User: The target is a YchJ-like middle NTF2-like domain-containing protein from a Gammaproteobacteria bacterium: MKKQSPCPCNSGDLYASCCEPVLNGKLPRTAEQLMRSRYTAFTQNNEAYLLLSWHRSTRPKALNLADEKKIKWVDLKVLGHDPGETSAIVEFIARYKINGKAGKIHERSRFIKEGDRWFYVDGDQY

The starting binder is a nanobody: QVQLQESGGGLVQPGGSLRLSCAASGTTIRLTKMGWYRQAPGKERELVASINFVGYKLYAESVEGRFTISRDNVKNTLYLQMNSLKPEDTAMYYCRDYSYDSWGQGTQVTVSS

Co-folded model of the target and the binder:
Amino acid sequence: MKKQSPCPCNSGDLYASCCEPVLNGKLPRTAEQLMRSRYTAFTQNNEAYLLLSWHRSTRPKALNLADEKKIKWVDLKVLGHDPGETSAIVEFIARYKINGKAGKIHERSRFIKEGDRWFYVDGDQY
Amino acid sequence: QVQLQESGGGLVQPGGSLRLSCAASGTTIRLTKMGWYRQAPGKERELVASINFVGYKLYAESVEGRFTISRDNVKNTLYLQMNSLKPEDTAMYYCRDYSYDSWGQGTQVTVSS
Repeated sequence: MKKQSPCPCNSGDLYASCCEPVLNGKLPRTAEQLMRSRYTAFTQNNEAYLLLSWHRSTRPKALNLADEKKIKWVDLKVLGHDPGETSAIVEFIARYKINGKAGKIHERSRFIKEGDRWFYVDGDQY
Repeated sequence: QVQLQESGGGLVQPGGSLRLSCAASGTTIRLTKMGWYRQAPGKERELVASINFVGYKLYAESVEGRFTISRDNVKNTLYLQMNSLKPEDTAMYYCRDYSYDSWGQGTQVTVSS
């Protein structure tokens, strides 16, 4: 269904060459790649992936994404990143609509790497 | 074990403002869905406002434009800024952590003319 679709993360690549392998178990090489895969997981209501990629120190017990189906994600824009070997920051804007009304999430997200795996930790929203 | 403690309630005149706080421990409120509920005497508890893990905010129709939910990651504290208060806002206000389905003890808000 999405073999030729643009990736929801707005990377400019096809879904099958961008987020799909990562969602299916390929390890992200960078925190930005993880962040993009997590955005795509949100567009797909993929709660399991979101919890799996969330660092245990901050991971919620549940996200209740079924209650949030009214959110229609519009696009993602990565504003910048501060890469590092074991920690990184990625800043982004994600735009959405609910009941026809536009909104946005502007976040500076913190990521850490343990072993070969990047995890989302938390972030500041503006 | 999740613990939620509300504060900031009180007696105010109509048109006044209050800011409620909910200090949390045993949960990271930034990363979970949180909410404020209220219960007036003789009525059922009702949702006032919620904020989900991406920061999307939802308000009851009766408070939209007057109340603002927010949170402070450093203090692990949820807030409800209540402006233009009306007598019908009089209620016990409760904080909720949806991930653990946990509730605070409540803080009383009384708006009297």

Which site on the target is in question?

Model: It takes in a loop-rich stretch from W54 to I71, helix residue F42, and strands bearing residues such as W73, I105 and Y120. The starting nanobody has no reliable placement there. Numbering runs sequentially along each chain, with no antibody scheme. All structures and outcomes here are computed, and none has been checked by experiment.

User: Could G55→H, in CDR2, cost the binder some of its grip on the target?

Model: No, the predicted grip stays about as before. An imidazole ring replaces flexible glycine, but neither design settles into a trustworthy pose, so there are no contacts to compare. The starting design remains the parent sequence.

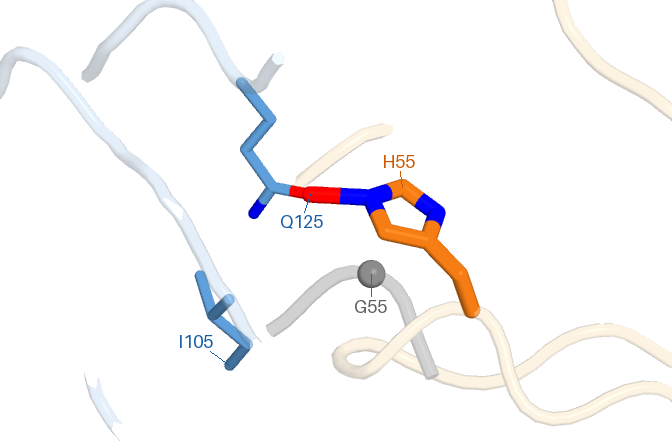
G55→H near target I105 and Q125, with the old side chain gray, the new one orange and target residues blue. These views use one predicted model apiece and draw its polar contacts as dashes; the text goes by what most predictions agree on, which may be fewer bonds.

User: Would F53→H, also in CDR2, disrupt binding?

Model: Yes, predicted binding is weaker. Histidine keeps an aromatic ring but is smaller and more polar. The position may need a hydrophobic surface, though with both poses uncertain that is only an inference.

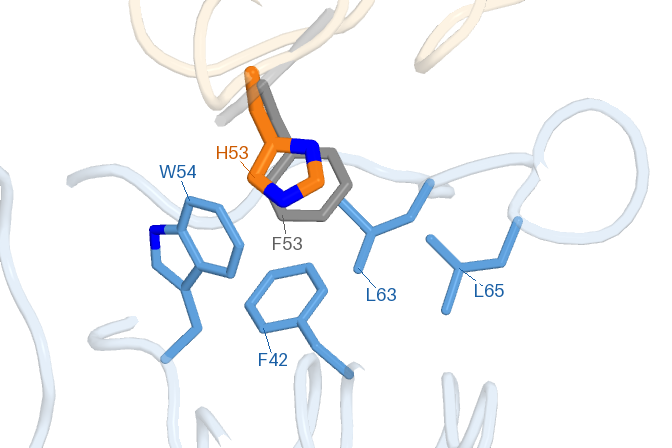
F53→H with target F42, W54, L63 and L65.

User: How does R30→L, in CDR1, alter the interaction?

Model: It leaves the predicted interaction essentially unaltered. A long, positive side chain becomes a neutral, hydrophobic one. Since neither design docks convincingly, this says little about what arginine could do in a well-formed interface. R30 stays.

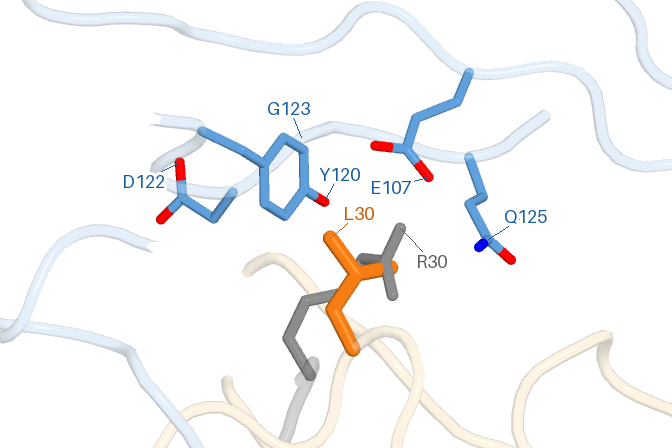
R30→L with target E107, Y120, D122, G123 and Q125.

User: Does G55→A help or hurt?

Model: Neither, in the prediction. The pose is still unresolved, and a methyl group makes no more difference than histidine does. The parent sequence keeps its glycine.

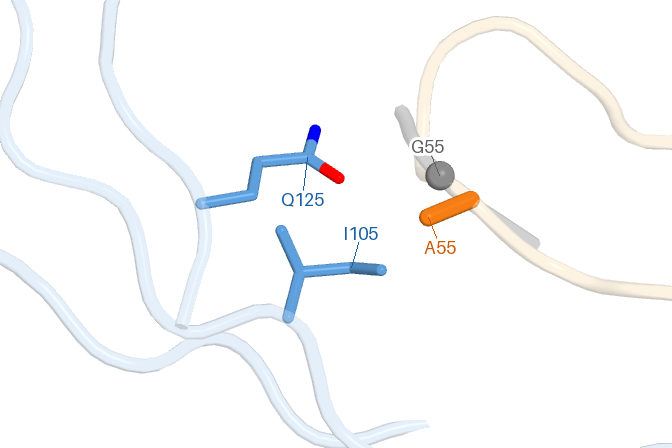
G55→A with target I105 and Q125.

User: Does the F53→V design bind more tightly than the parent sequence?

Model: No, binding is predicted to be weaker. Valine is hydrophobic but short and branched, so hydrophobicity alone seems insufficient. There is no dependable pose to show what is lost.

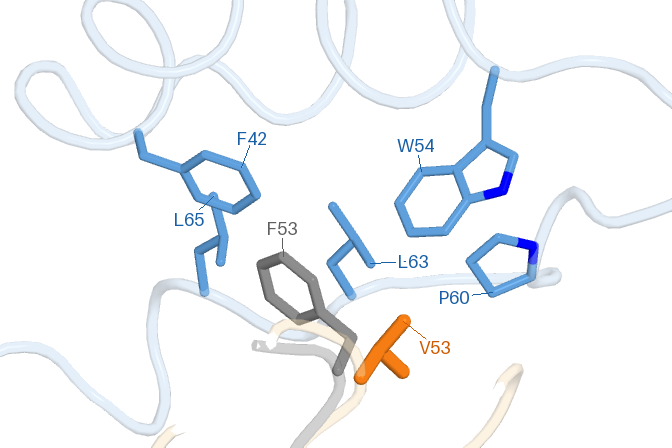
F53→V with target F42, W54, P60, L63 and L65.

User: Could T28→D, in CDR1, loosen the binder's grip?

Model: Yes, the modelled grip loosens. A small neutral residue becomes a negative one, which is costly to shield from water. That may matter here, but the placement is too uncertain for contacts to explain the result.

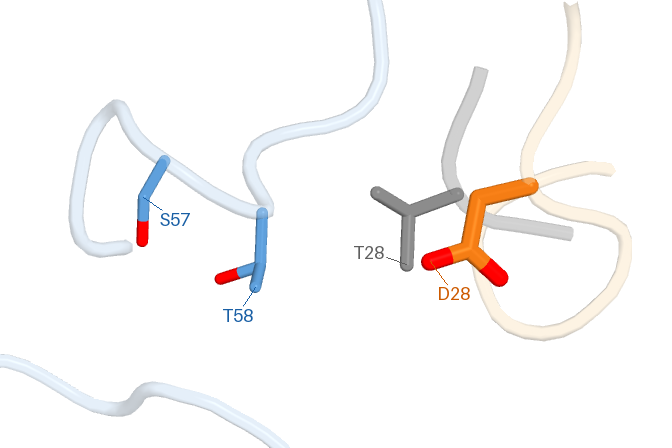
T28→D with target S57 and T58.

User: Would Y56→S, in CDR2, disrupt binding?

Model: Yes, binding is expected to suffer. Serine retains a hydroxyl but gives up the ring and its reach. Either could be responsible, as neither design has a reliable pose.

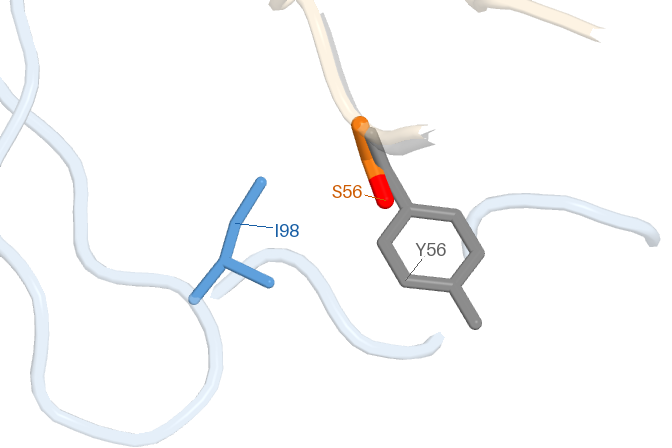
Y56→S with target I98, the old binder laid onto the new pose.

User: What does F53→G do to the interaction?

Model: The predicted interaction is diminished. Glycine removes the side chain altogether and frees the backbone. The docking remains ambiguous, but the loss fits a need for bulk at this position.

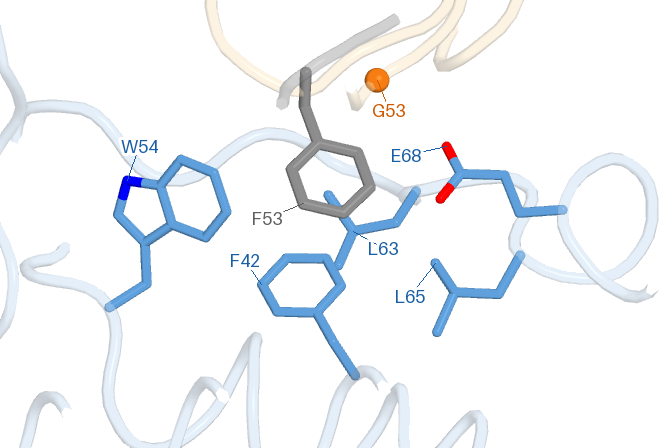
F53→G with target F42, W54, L63, L65 and E68.

User: Does F53→L help or hurt?

Model: It hurts predicted binding, again without a settled pose. Even this sizeable hydrophobic residue falls short, as histidine, valine and glycine do. The likely requirement is a large, flat, nonpolar ring, and the parent sequence is still the starting design.

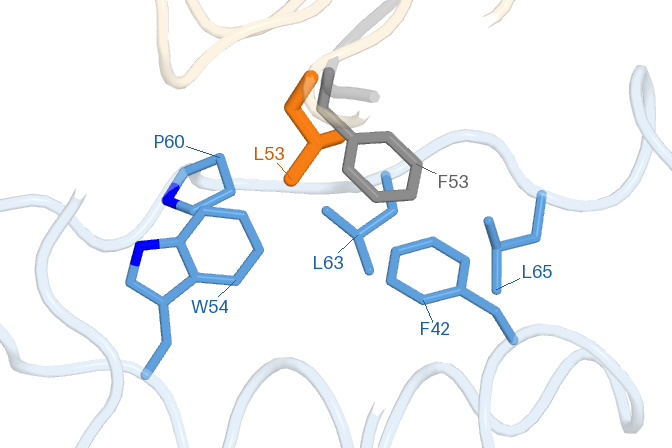
F53→L with target F42, W54, P60, L63 and L65.

User: With K33→R in CDR1, does the binder hold on more tightly than the parent sequence?

Model: Yes, it is predicted to bind more tightly. The lysine design has no clear placement, whereas R33 forms a salt bridge with target E68. Both residues are positive, but arginine's flat guanidinium group can offer a carboxylate two hydrogen bonds at once, which may help fix the pose. This design becomes the parent sequence.

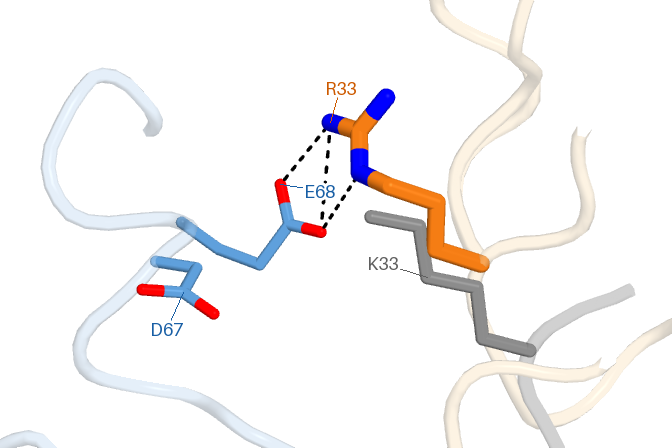
K33→R with target D67 and E68.

User: Could Y100→L, in CDR3, cost the binder some grip?

Model: Yes, the predicted grip loosens sharply. Binder Y100 rests against target K61, and with leucine the binder no longer has a credible pose. A broad aromatic face suits the long carbon chain of lysine, and leucine probably cannot reproduce that fit. Y100 is kept.

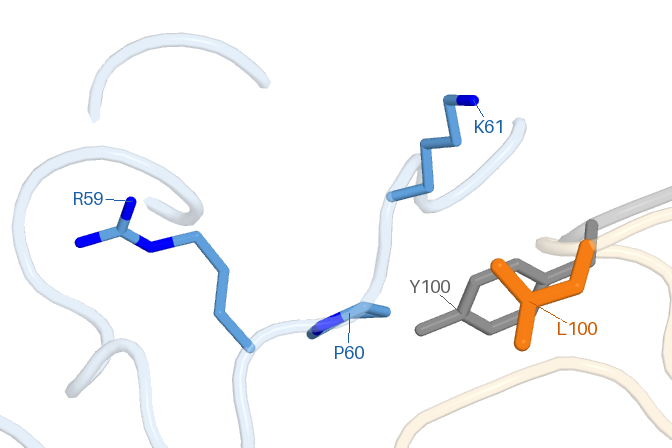
Y100→L with target R59, P60 and K61.

User: Would L31→Y, in CDR1, disrupt binding?

Model: No, it greatly enhances predicted binding. Both leucine and tyrosine lie against target W54, so a change of partner does not account for the gain. Plausibly, a flat ring fits the tryptophan better than a branched chain does. The parent sequence now carries L31→Y/K33→R.

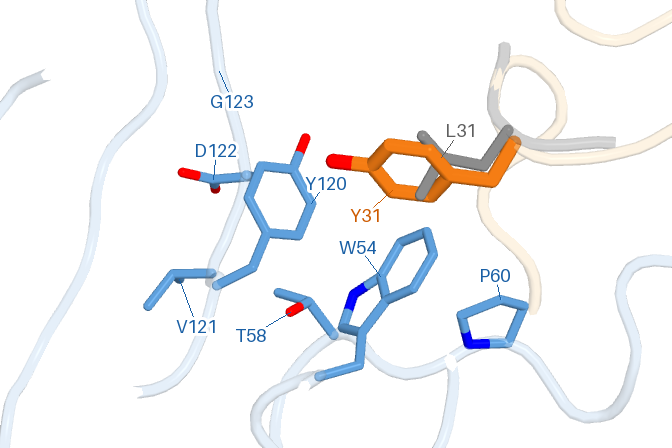
L31→Y with target W54, T58, P60, Y120, V121, D122 and G123.

User: How does Y56→L change the interaction?

Model: The modelled interaction is greatly diminished. Binder Y56 packs against target I98 and hydrogen-bonds to target N99, while leucine keeps only the packing. Since serine also does poorly, the position seems to need both of tyrosine's features: a nonpolar ring and a polar tip held far from the backbone. Y56 stays.

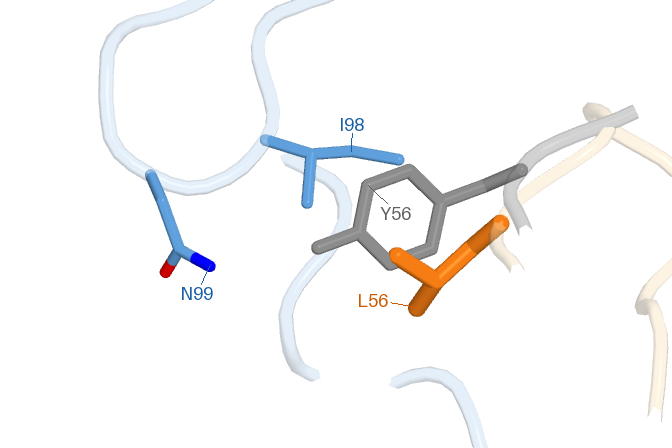
Y56→L with target I98 and N99.

User: Does V54→L, in CDR2, help or hurt?

Model: Neither, as far as the prediction goes. Binder V54 nestles among target I71, W73, Y96 and I105, and its backbone hydrogen-bonds to Y96. Leucine preserves all of this and also reaches target I98, with no clear benefit. The hydrophobic patch appears to accept either size, and valine is retained.

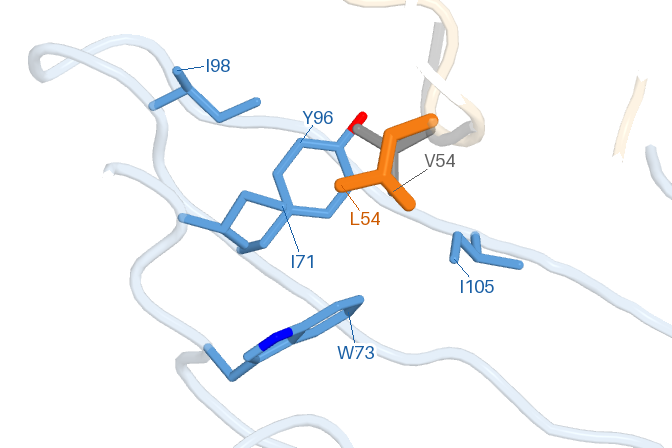
V54→L with target I71, W73, Y96, I98 and I105.

User: Does the Y31→H design bind more tightly than the parent sequence?

Model: No, predicted binding is essentially unchanged. Histidine sits against target W54 just as tyrosine does. That suggests an aromatic ring matters more here than tyrosine's particular hydroxyl. The parent sequence keeps Y31.

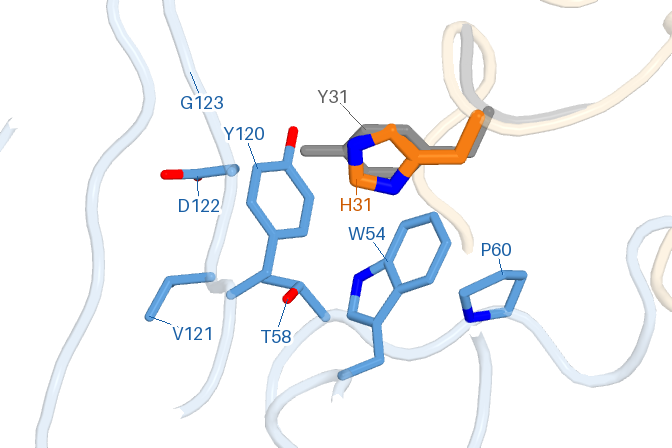
Y31→H with target W54, T58, P60, Y120, V121, D122 and G123.

User: Could T28→I weaken the binder's grip?

Model: No, the computed grip tightens. Binder T28 has no lasting contact with the target, whereas isoleucine packs against target T58. A larger nonpolar side chain can presumably cover the threonine's methyl group, which also fits the poor result with charged aspartate. The parent sequence becomes T28→I/L31→Y/K33→R.

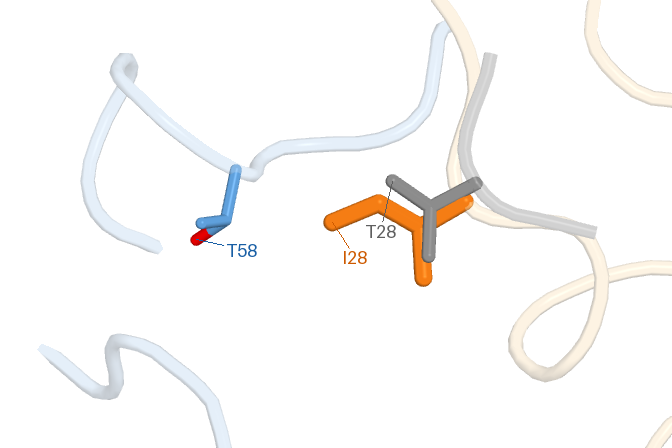
T28→I with target T58.

User: Would Y31→I disrupt binding?

Model: Yes, predicted binding is badly disrupted. In the current parent sequence, Y31 packs against target W54 and Y120 and hydrogen-bonds to Y120. Isoleucine meets target F42 instead, and the pose shifts. Binder T27 takes over from I28 at target T58, and binder I29 moves against target W54 and P60. Binder R30 loses its salt bridge to target E107 and its hydrogen bond to Y120.

The new contacts evidently do not compensate. With tyrosine and histidine faring better than leucine and isoleucine, a ring at position 31 seems to hold CDR1 in register. Y31 stays.

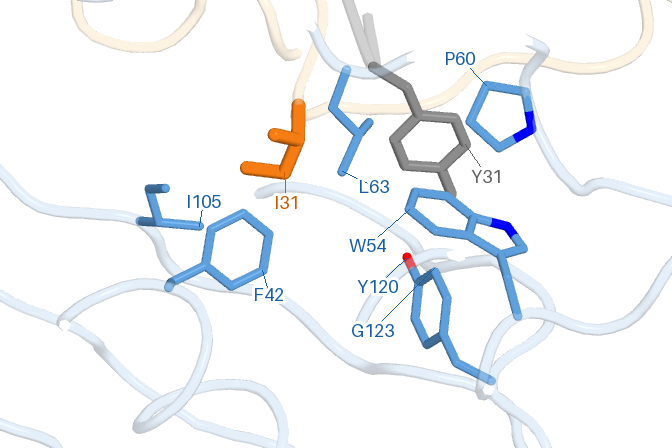
Y31→I with target F42, W54, P60, L63, I105, Y120 and G123.

User: How does R33→N alter the interaction?

Model: The predicted interaction is much diminished. The salt bridge with target E68 becomes a hydrogen bond from a shorter, neutral side chain. Elsewhere, binder Y56 gains a contact with target K70, while binder R30 loses its hydrogen bond to target Y120. Lysine also trails arginine, so charge alone is probably not enough, and the reach and shape of the guanidinium group seem to count too. R33 is kept.

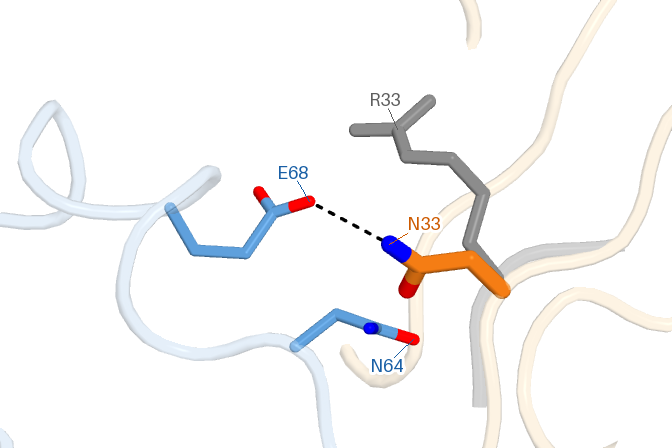
R33→N with target N64 and E68.

User: Which design comes out best overall?

Model: The one carrying T28→I/L31→Y/K33→R, which is predicted to bind far better than the start and has a confidently modelled interface: QVQLQESGGGLVQPGGSLRLSCAASGTIIRYTRMGWYRQAPGKERELVASINFVGYKLYAESVEGRFTISRDNVKNTLYLQMNSLKPEDTAMYYCRDYSYDSWGQGTQVTVSS

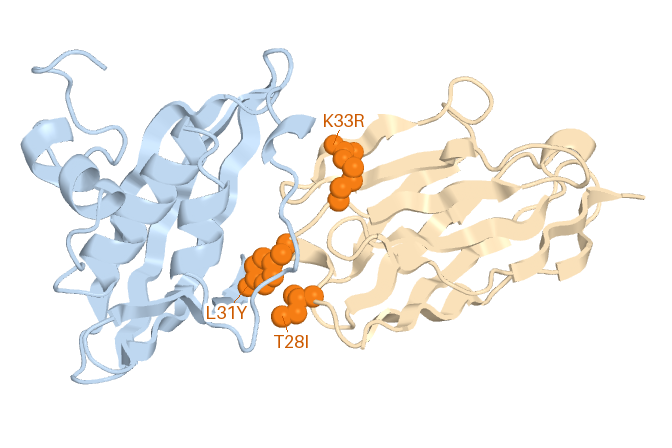
The whole final complex, with the target pale blue, the binder pale orange and the side chains that differ from the start as orange spheres.

User: What does this target want from a binder?

Model: In CDR1, the predictions favor arginine at 33 to pair with target E68, an aromatic ring at 31 against target W54, and nonpolar isoleucine at 28 against target T58. Binder R30 forms a salt bridge with target E107, hydrogen-bonds to Y120 and the G123 backbone, and touches Q125. Its replacement by leucine is neutral, but that comparison lacks a reliable pose, so R30 cannot be assumed dispensable.

In CDR2, they favor phenylalanine at 53, which in the final model lies among target F42, L65, E68, I71 and W73. That largely hydrophobic setting may explain why the smaller substitutes fall short. Position 54 takes valine or leucine in the neighboring patch, and 56 needs tyrosine to engage both target I98 and N99. Binder N52 adds a hydrogen bond to target E68, while edits at 55 make little difference in the poorly docked starting design.

In CDR3, they favor tyrosine at 100 against target K61. The backbone of binder Y98 hydrogen-bonds to target N64, and binder S99 to the backbone of target K61 and A62, though neither position is varied.

The predictions argue against aspartate at 28, lysine or asparagine at 33, histidine or glycine at 53, and serine at 56. Most consistently, they disfavor a branched aliphatic side chain in place of the ring at 31, 53, 56 or 100.